Researcher: The target is a globin domain-containing protein from Pseudomonadota: MSPFMTKAPTSRPPTKAQLTAAEKWLMDINPDAAVLIESGWRAAIEAPGDFATDFYQNLFAAAPAVIELFSGDMTEQKGRLTHTLAETVVLIHNPKHLLLLLRASGVRHQHYQVKQAYFGAMRNILIDTIALRAGDSFTDEHRRAWEGFFDNMATVMQAGMAAAAKS

The starting binder is a nanobody: QVQLVESGGGLVQPGGSLRLSCVASGFISRRSAINWFRQAPGKEREFVAGVLWSDGTAYYADSVKGRFTVSRDDAKNTVYLQMNSLKPEDTGVYYCKRAFYLRRSDLWGQGTQVTVSS

This is the structural model for those sequences.
């Protein structure tokens, strides 16, 4: 085991301790972090163009193999991504509801376990796309807040995926 | 000015192994992907495997999963492609590409020949 094994989320199911910490982080979110998450999202979504289009173009440029995981018309996928992200940001102030959404989302995606393997790439490209679209207003503090938000949400989703896979 | 230099290609029998290197001569942004492509004679260049520079996340074309491994050495500005269980259809010129994906800016290496024949 590497002494630098600190990354979460991972492709492995989270431990009970990791899940508990992620749920607490979301339930008791730092108010300064919440402001940074909301302001970063607002700036990114208000920028010209379509957020989801930019995200998928950046993802496919970085990791071409991922294209094979997305069959059919990308229009539905783009709409779903933007809606889901907007919903999670709105729910930052209703963390019980956010946790329910995240657990349910994990359960629904159990049969897409291949997508879980690309989760790290999606995480990095998503935050980079937010930062690019938000421009100079997106600071290192915004990035850290988004990294925390994404990583804790992903931990809850991965726990739901793992639980569903056992059933 | 950044340059990518591939090395490690050669002639190998089916079932054999080769390790390719891609060395970058300058700074690699953490917002980069380093990807391997290959091109067989008369065919278009195709994706093989890649890695995100930020955290080493790797991804593979289906045709090479389980046989090829990509990795990076941040300290040496190097990406490796370990190729095992080589088949004749793996023959081609292997290129590394740095994709600075937020600016859609690509940089290609010169390529290294891999020949798998009995």
């Amino acid at each position: 085991m590497s002494p630098f094994m600190t990354k979460a989320p991972t492709s492995r199911p989270p431990t009970k301790a990791q899940l508990t910490a992620a749920e607490k982080w979301l339930m008791d979110i730092n108010p300064d972090a919440a402001v940074l998450i909301e302001s970063g999202w607002r700036a990114a979504i208000e920028a010209p163009g379509d957020f989801a289009t930019d995200f998928y173009q950046n993802l496919f440029a970085a990791a071409p193999a991922v294209i094979e995981l997305f069959s059919g018309d990308m229009t539905e996928q783009k709409g779903r991504l933007t809606h889901t992200l907007a919903e999670t940001v709105v729910l930052i102030h209703n963390p019980k509801h956010l946790l329910l959404l995240l657990r349910a989302s994990g359960v629904r995606h159990q049969h897409y376990q291949v997508k879980q393997a690309y989760f790290g790439a999606m995480r990095n490209i998503l935050i980079d796309t937010i930062a690019l679209r938000a421009g100079d207003s997106f600071t290192d503090e915004h990035r850290r807040a988004w990294e925390g938000f994404f990583d804790n949400m992903a931990t809850v989703m991965q726990a739901g995926m793992a639980a569903a896979a056992k059933s | 000015q950044v340059q990518l230099v591939e090395s490690g290609g050669g002639l190998v029998q089916p079932g054999g192994s080769l390790r390719l290197s891609c060395v970058a001569s300058g700074f690699i942004s953490r917002r980069s992907a380093i990807n391997w492509f290959r091109q067989a004679p008369g065919k278009e260049r195709e994706f093989v495997a890649g890695v995100l520079w930020s955290d080493g996340t790797a991804y593979y074309a289906d045709s090479v999963k389980g046989r090829f491994t990509v990795s990076r050495d941040d300290a040496k500005n190097t990406v490796y492609l370990q190729m095992n269980s080589l088949k004749p259809e793996d023959t081609g010129v292997y290129y590394c590409k740095r994709a600075f994906y937020l600016r859609r800016s690509d940089l290609w290496g010169q390529g290294t020949q891999v020949t798998v024949s009995s």

Where do they meet?

Modeller: On a mostly helical surface. Binder Tyr59 and Asn35 hydrogen-bond to the backbone of target Ala62, binder Leu52 rests against target Ala121 and Asn124, and binder Tyr101 hydrogen-bonds to target Asp128. Numbering is sequential along each chain, not an antibody scheme. All structures and binding effects here are predicted by computer, not measured.

Researcher: What comes of giving the binder arginine in place of both Ser54 and Thr57, and isoleucine in place of Leu102?

Modeller: Predicted affinity is far lower than at the start. In CDR2, Ser54 grazes target Asn124 and Thr57 touches target Ala121. Two long, charged side chains may crowd that helix, but the design has no reliable pose to show it.

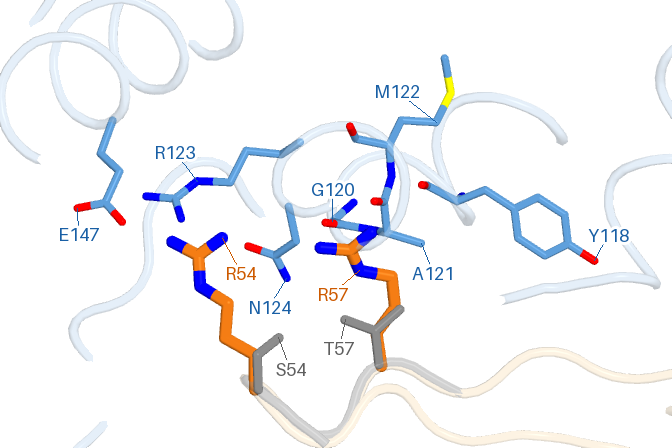
Arginines in place of Ser54 and Thr57, overlaid on the earlier pose near target Ala121 and Asn124, with old side chains gray, new ones orange and target residues blue. Here and below, any dashes link polar atoms that lie close in one sampled model; only those that persist from model to model count as bonds in the text.

Researcher: And tryptophan in place of Tyr101, with phenylalanine in place of Leu102?

Modeller: By the model, binding is much less likely than for the starting design. Both original CDR3 residues lie against target Asn58 and Asp128. The new placement is uncertain, though losing the tyrosine's hydroxyl could matter.

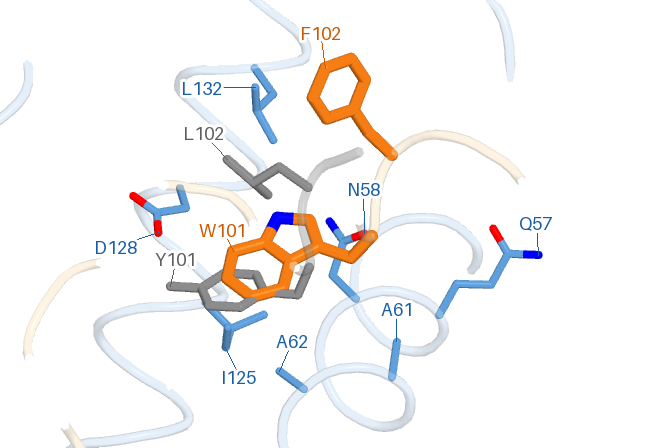
Tryptophan and phenylalanine in place of Tyr101 and Leu102, near target Asn58 and Asp128.

Researcher: Tryptophan in place of Tyr59, and valine in place of Ala99?

Modeller: Predicted affinity is higher, making this the best design so far. Trp59 gives up the hydrogen bond to target Ala62 but reaches target Ala121. Val99 settles against target Ala61, which alanine only brushes. Either added nonpolar contact could help.

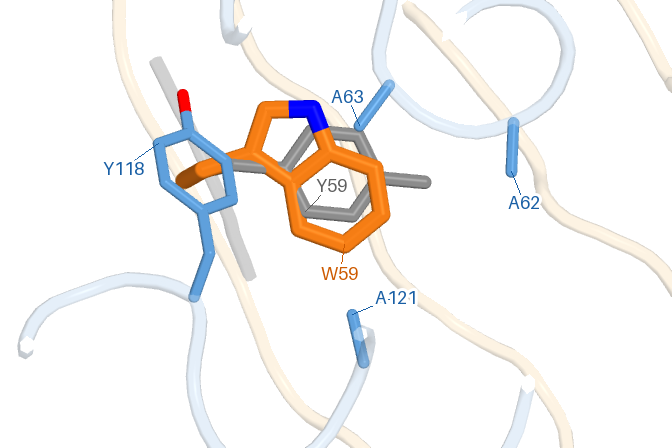
Tryptophan in place of Tyr59, near target Ala63, Tyr118 and Ala121.

Researcher: From there, tyrosine in place of both Arg31 and Trp59, and arginine in place of Leu102?

Modeller: Predicted affinity falls sharply. The mutations remove Arg31's salt bridge to target Asp128 and Leu102's nonpolar contact with target Leu132, but without a dependable pose the cause stays open.

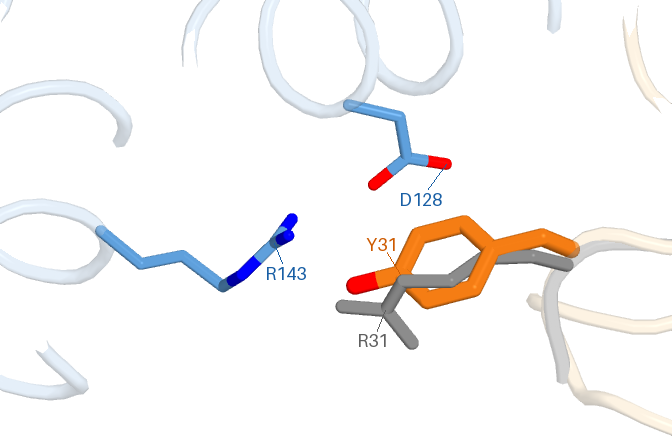
Tyrosine in place of Arg31, overlaid on the earlier pose near target Asp128 and Arg143.

Researcher: Asparagine in place of Leu52, glutamine in place of Leu102, and histidine in place of Arg104?

Modeller: The model finds this far less likely to bind and cannot place it confidently. Two interface leucines turn polar, and histidine may be too short for Arg104's hydrogen bonds to target Gln57 and Asn58.

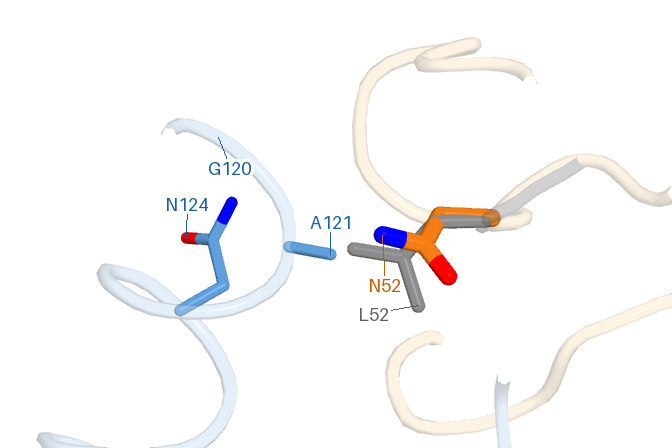
Asparagine in place of Leu52, overlaid on the earlier pose near target Ala121 and Asn124.

Researcher: What about tyrosine in place of Trp59, with threonine in place of Arg103?

Modeller: Predicted affinity is essentially unchanged, so neither is kept. Tyr59 regains the hydrogen bond to target Ala62 and loses touch with target Ala121, while binder Tyr60's backbone bonds to target Tyr118. Position 103 makes no lasting contact either way, suggesting the two rings are an even trade.

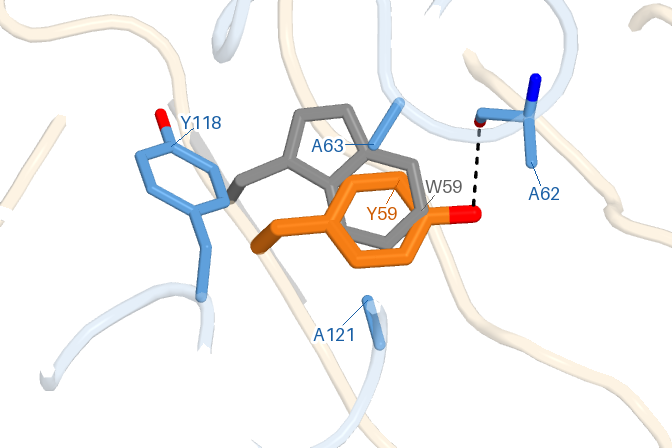
Tyrosine in place of Trp59, near target Ala62 and Tyr118.

Researcher: Leucine in place of Asn35, and tyrosine in place of Leu102?

Modeller: Predicted affinity is much lower, with no clear pose. Leucine's side chain cannot replace Asn35's hydrogen bond to target Ala62, and tyrosine may fit poorly beside target Leu132.

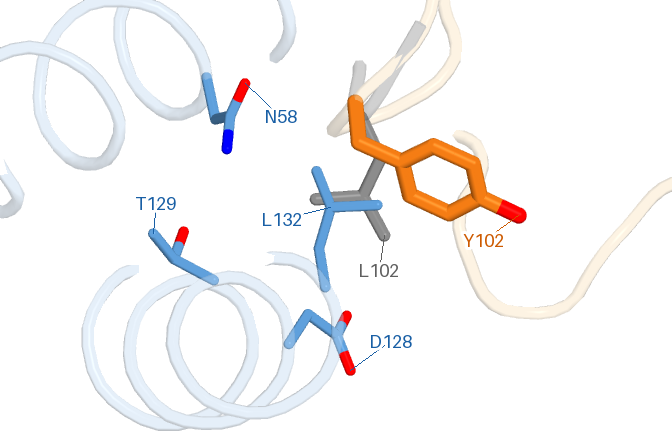
Tyrosine in place of Leu102, overlaid on the earlier pose near target Asp128 and Leu132.

Researcher: Tyrosine in place of Arg31, arginine in place of Leu102, and glutamate in place of Asp106?

Modeller: This is more likely to bind, by the model, and all three carry forward. In CDR1, Tyr31 lies against target Asp128 and Leu132, giving up a salt bridge but perhaps easing repulsion from target Arg143. Arg102 keeps only the contact with target Leu132, and binder Leu52 takes over from Tyr101 against target Ile125. Position 106 has no steady contact before or after. The contacts don't explain why Tyr31 and Arg102 fare so differently alongside Tyr59 and Asp106.

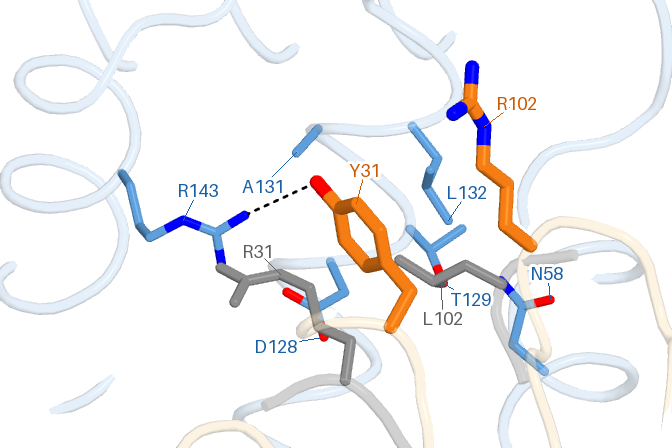
Tyrosine and arginine in place of Arg31 and Leu102, near target Asp128, Leu132 and Arg143.

Researcher: Alanine in place of Leu52, methionine in place of Ser54, and glutamate in place of Arg102?

Modeller: Predicted affinity drops far below the best design so far, and the pose is unresolved. Alanine probably cannot span target Asn124 and Ile125 as leucine does, and glutamate may repel target Asp128. Ser54 has no stable contact to lose.

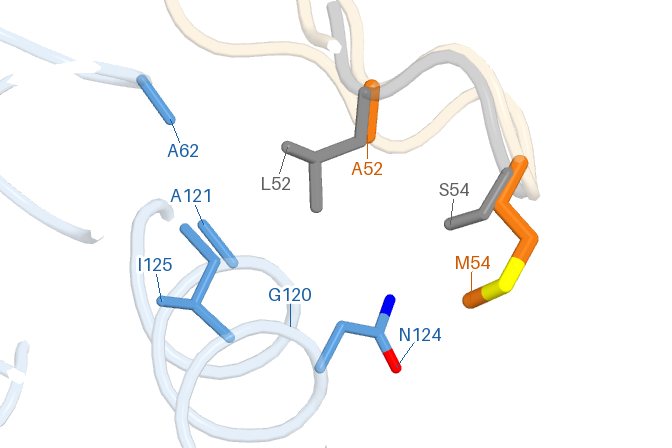
Alanine and methionine in place of Leu52 and Ser54, overlaid on the earlier pose near target Asn124 and Ile125.

Researcher: Arginine in place of Tyr31, and aspartate in place of Tyr101?

Modeller: Binding becomes far less likely in the model, which offers no trustworthy pose. Both rings touching target Asp128 disappear, and a carboxylate replaces its hydrogen-bond donor, plausibly causing repulsion.

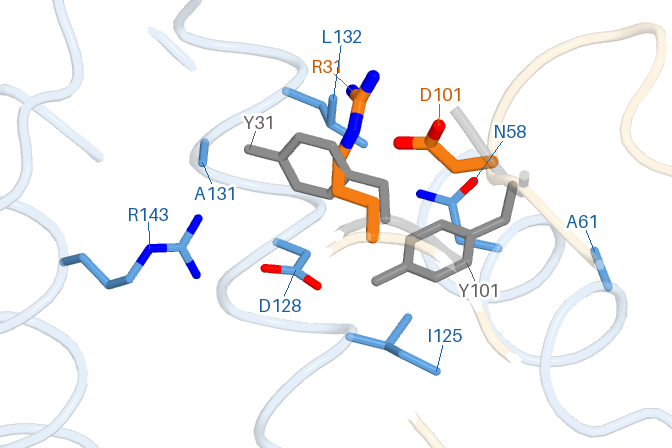
Arginine and aspartate in place of Tyr31 and Tyr101, overlaid on the earlier pose near target Asp128.

Researcher: Tryptophan in place of Arg30, and phenylalanine in place of Tyr101?

Modeller: Predicted affinity is far lower. Phe101 still touches target Asn58 and Ala62 but cannot hydrogen-bond to target Asp128. Trp30 merely skims that aspartate, where Arg30 forms a salt bridge. Losing both polar partners probably outweighs new contacts with target Ala61 and Pro64.

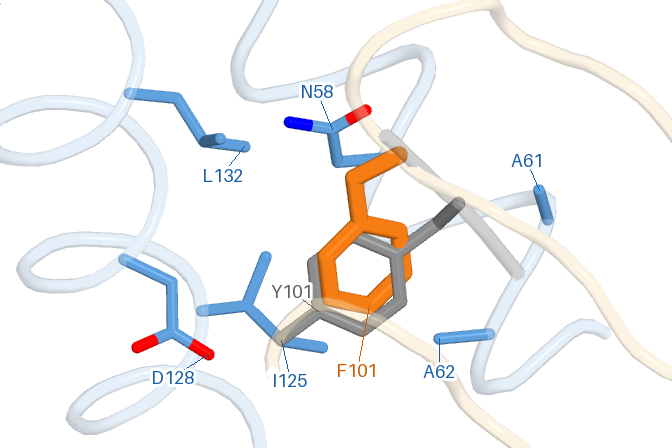
Phenylalanine in place of Tyr101, near target Asn58, Ala62 and Asp128.

Researcher: Tyrosine in place of Trp59, and aspartate in place of Phe100?

Modeller: Higher predicted affinity makes this the best design so far. Tyr59 hydrogen-bonds to target Ala62, this time keeping contact with target Ala121. Binder Phe47 gains contact with target Pro64, and binder Tyr101 with target Ile125. Neither residue at 100 steadily touches the target, so any contribution there may be indirect.

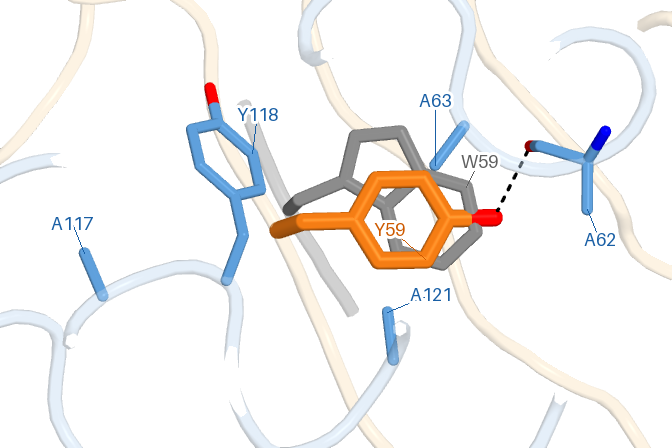
Tyrosine in place of Trp59, near target Ala62, Tyr118 and Ala121.

Researcher: Lysine in place of Ala33, serine in place of Gly56, and phenylalanine in place of Tyr101?

Modeller: The model rates binding much less likely and settles on no pose. Ala33 sits against target Ala62, where lysine may not fit, and the hydroxyl serving target Asp128 goes again. Gly56 hardly meets target Phe4.

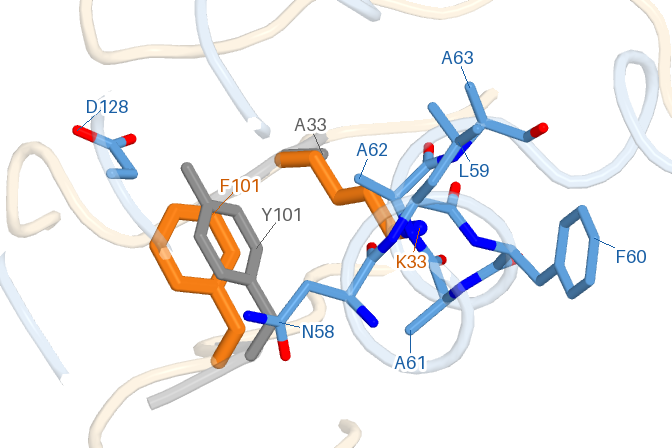
Lysine and phenylalanine in place of Ala33 and Tyr101, overlaid on the earlier pose near target Ala62 and Asp128.

Researcher: Tyrosine in place of both Arg30 and Leu52?

Modeller: Predicted affinity falls steeply. Tyr52 adds a hydrogen bond to target Ala121's backbone, and Arg104 gains a salt bridge to target Asp54. However, position 30 loses its salt bridge to target Asp128, Thr57 lets go of target Gly120 and Asn124, and Tyr59 of target Ala121. The larger ring at 52 may displace its neighbours.

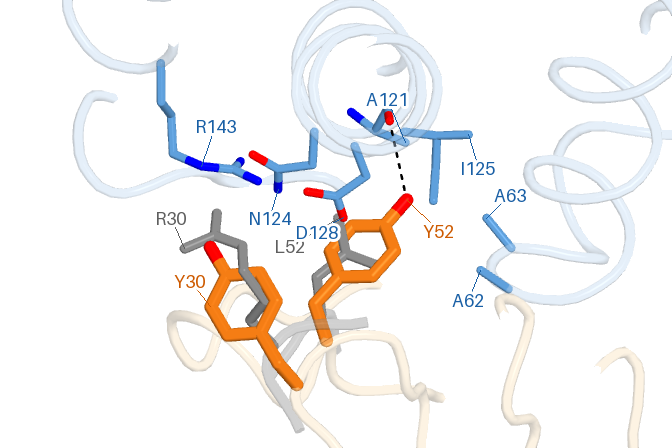
Tyrosines in place of Arg30 and Leu52, near target Ala121, Asp128 and Arg143.

Researcher: Arginine in place of Tyr31, valine in place of Arg102, and aspartate in place of Glu106?

Modeller: This design is far less likely to bind, by the model. Arg31 touches target Asp128 but misses target Leu132, Val102 still meets that leucine, and position 106 remains without steady contact. Losing the ring may matter, though such modest contact changes hardly explain the size of the drop.

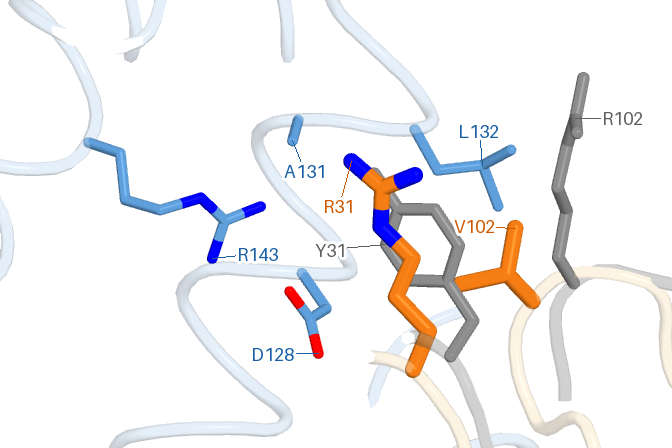
Arginine and valine in place of Tyr31 and Arg102, near target Asp128 and Leu132.

Researcher: Tryptophan in place of Tyr31, arginine in place of Leu52, and asparagine in place of Ala58?

Modeller: Predicted affinity is much lower, and no convincing pose emerges. Leu52 covers target Ala121, Asn124 and Ile125, a largely nonpolar patch that may not tolerate a charge. Tryptophan could be too bulky beside target Leu132, while Ala58 has no lasting contact.

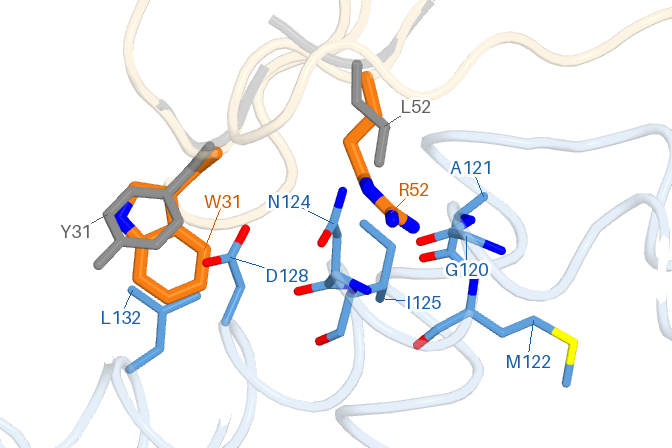
Tryptophan and arginine in place of Tyr31 and Leu52, overlaid on the earlier pose near target Ile125 and Leu132.

Researcher: Which design is best overall?

Modeller: The one differing from the start by Tyr31, Val99, Asp100, Arg102 and Glu106, with far higher predicted affinity and a confidently modelled interface: QVQLVESGGGLVQPGGSLRLSCVASGFISRYSAINWFRQAPGKEREFVAGVLWSDGTAYYADSVKGRFTVSRDDAKNTVYLQMNSLKPEDTGVYYCKRVDYRRRSELWGQGTQVTVSS

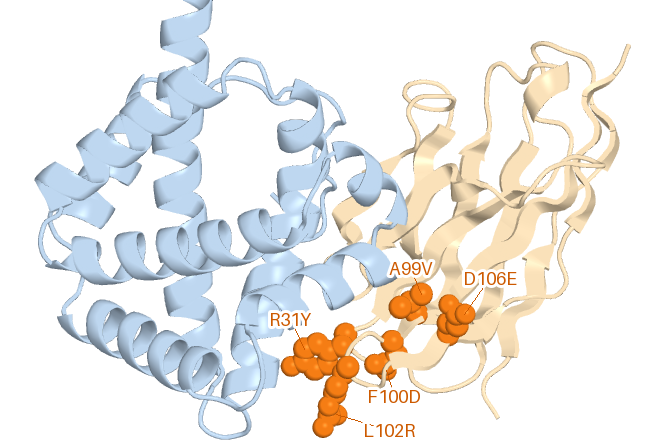
The final complex, with the target pale blue, the binder pale orange and side chains that differ from the start as orange spheres.

Researcher: What does this target want from a binder?

Modeller: The mutations come in groups, so individual roles are inferred. The predictions favor surrounding target Asp128 with a positive charge from binder Arg30 and a hydroxyl from Tyr101, while Tyr31's ring and Arg102's long chain cover target Leu132.

Around target Ala61 and Ala62, they favor the binder's compact Ala33 and Val99, with Asn35 bonding to the target backbone. Binder position 59 suits tyrosine or tryptophan against target Tyr118, position 52 suits leucine against target Ala121 and Ile125, and Arg104 supplies hydrogen bonds to target Gln57 and Asn58.

They disfavor designs that replace binder Leu52, strip target Asp128 of its partners at binder positions 30 and 101, or put long charged side chains at binder positions 33 and 57.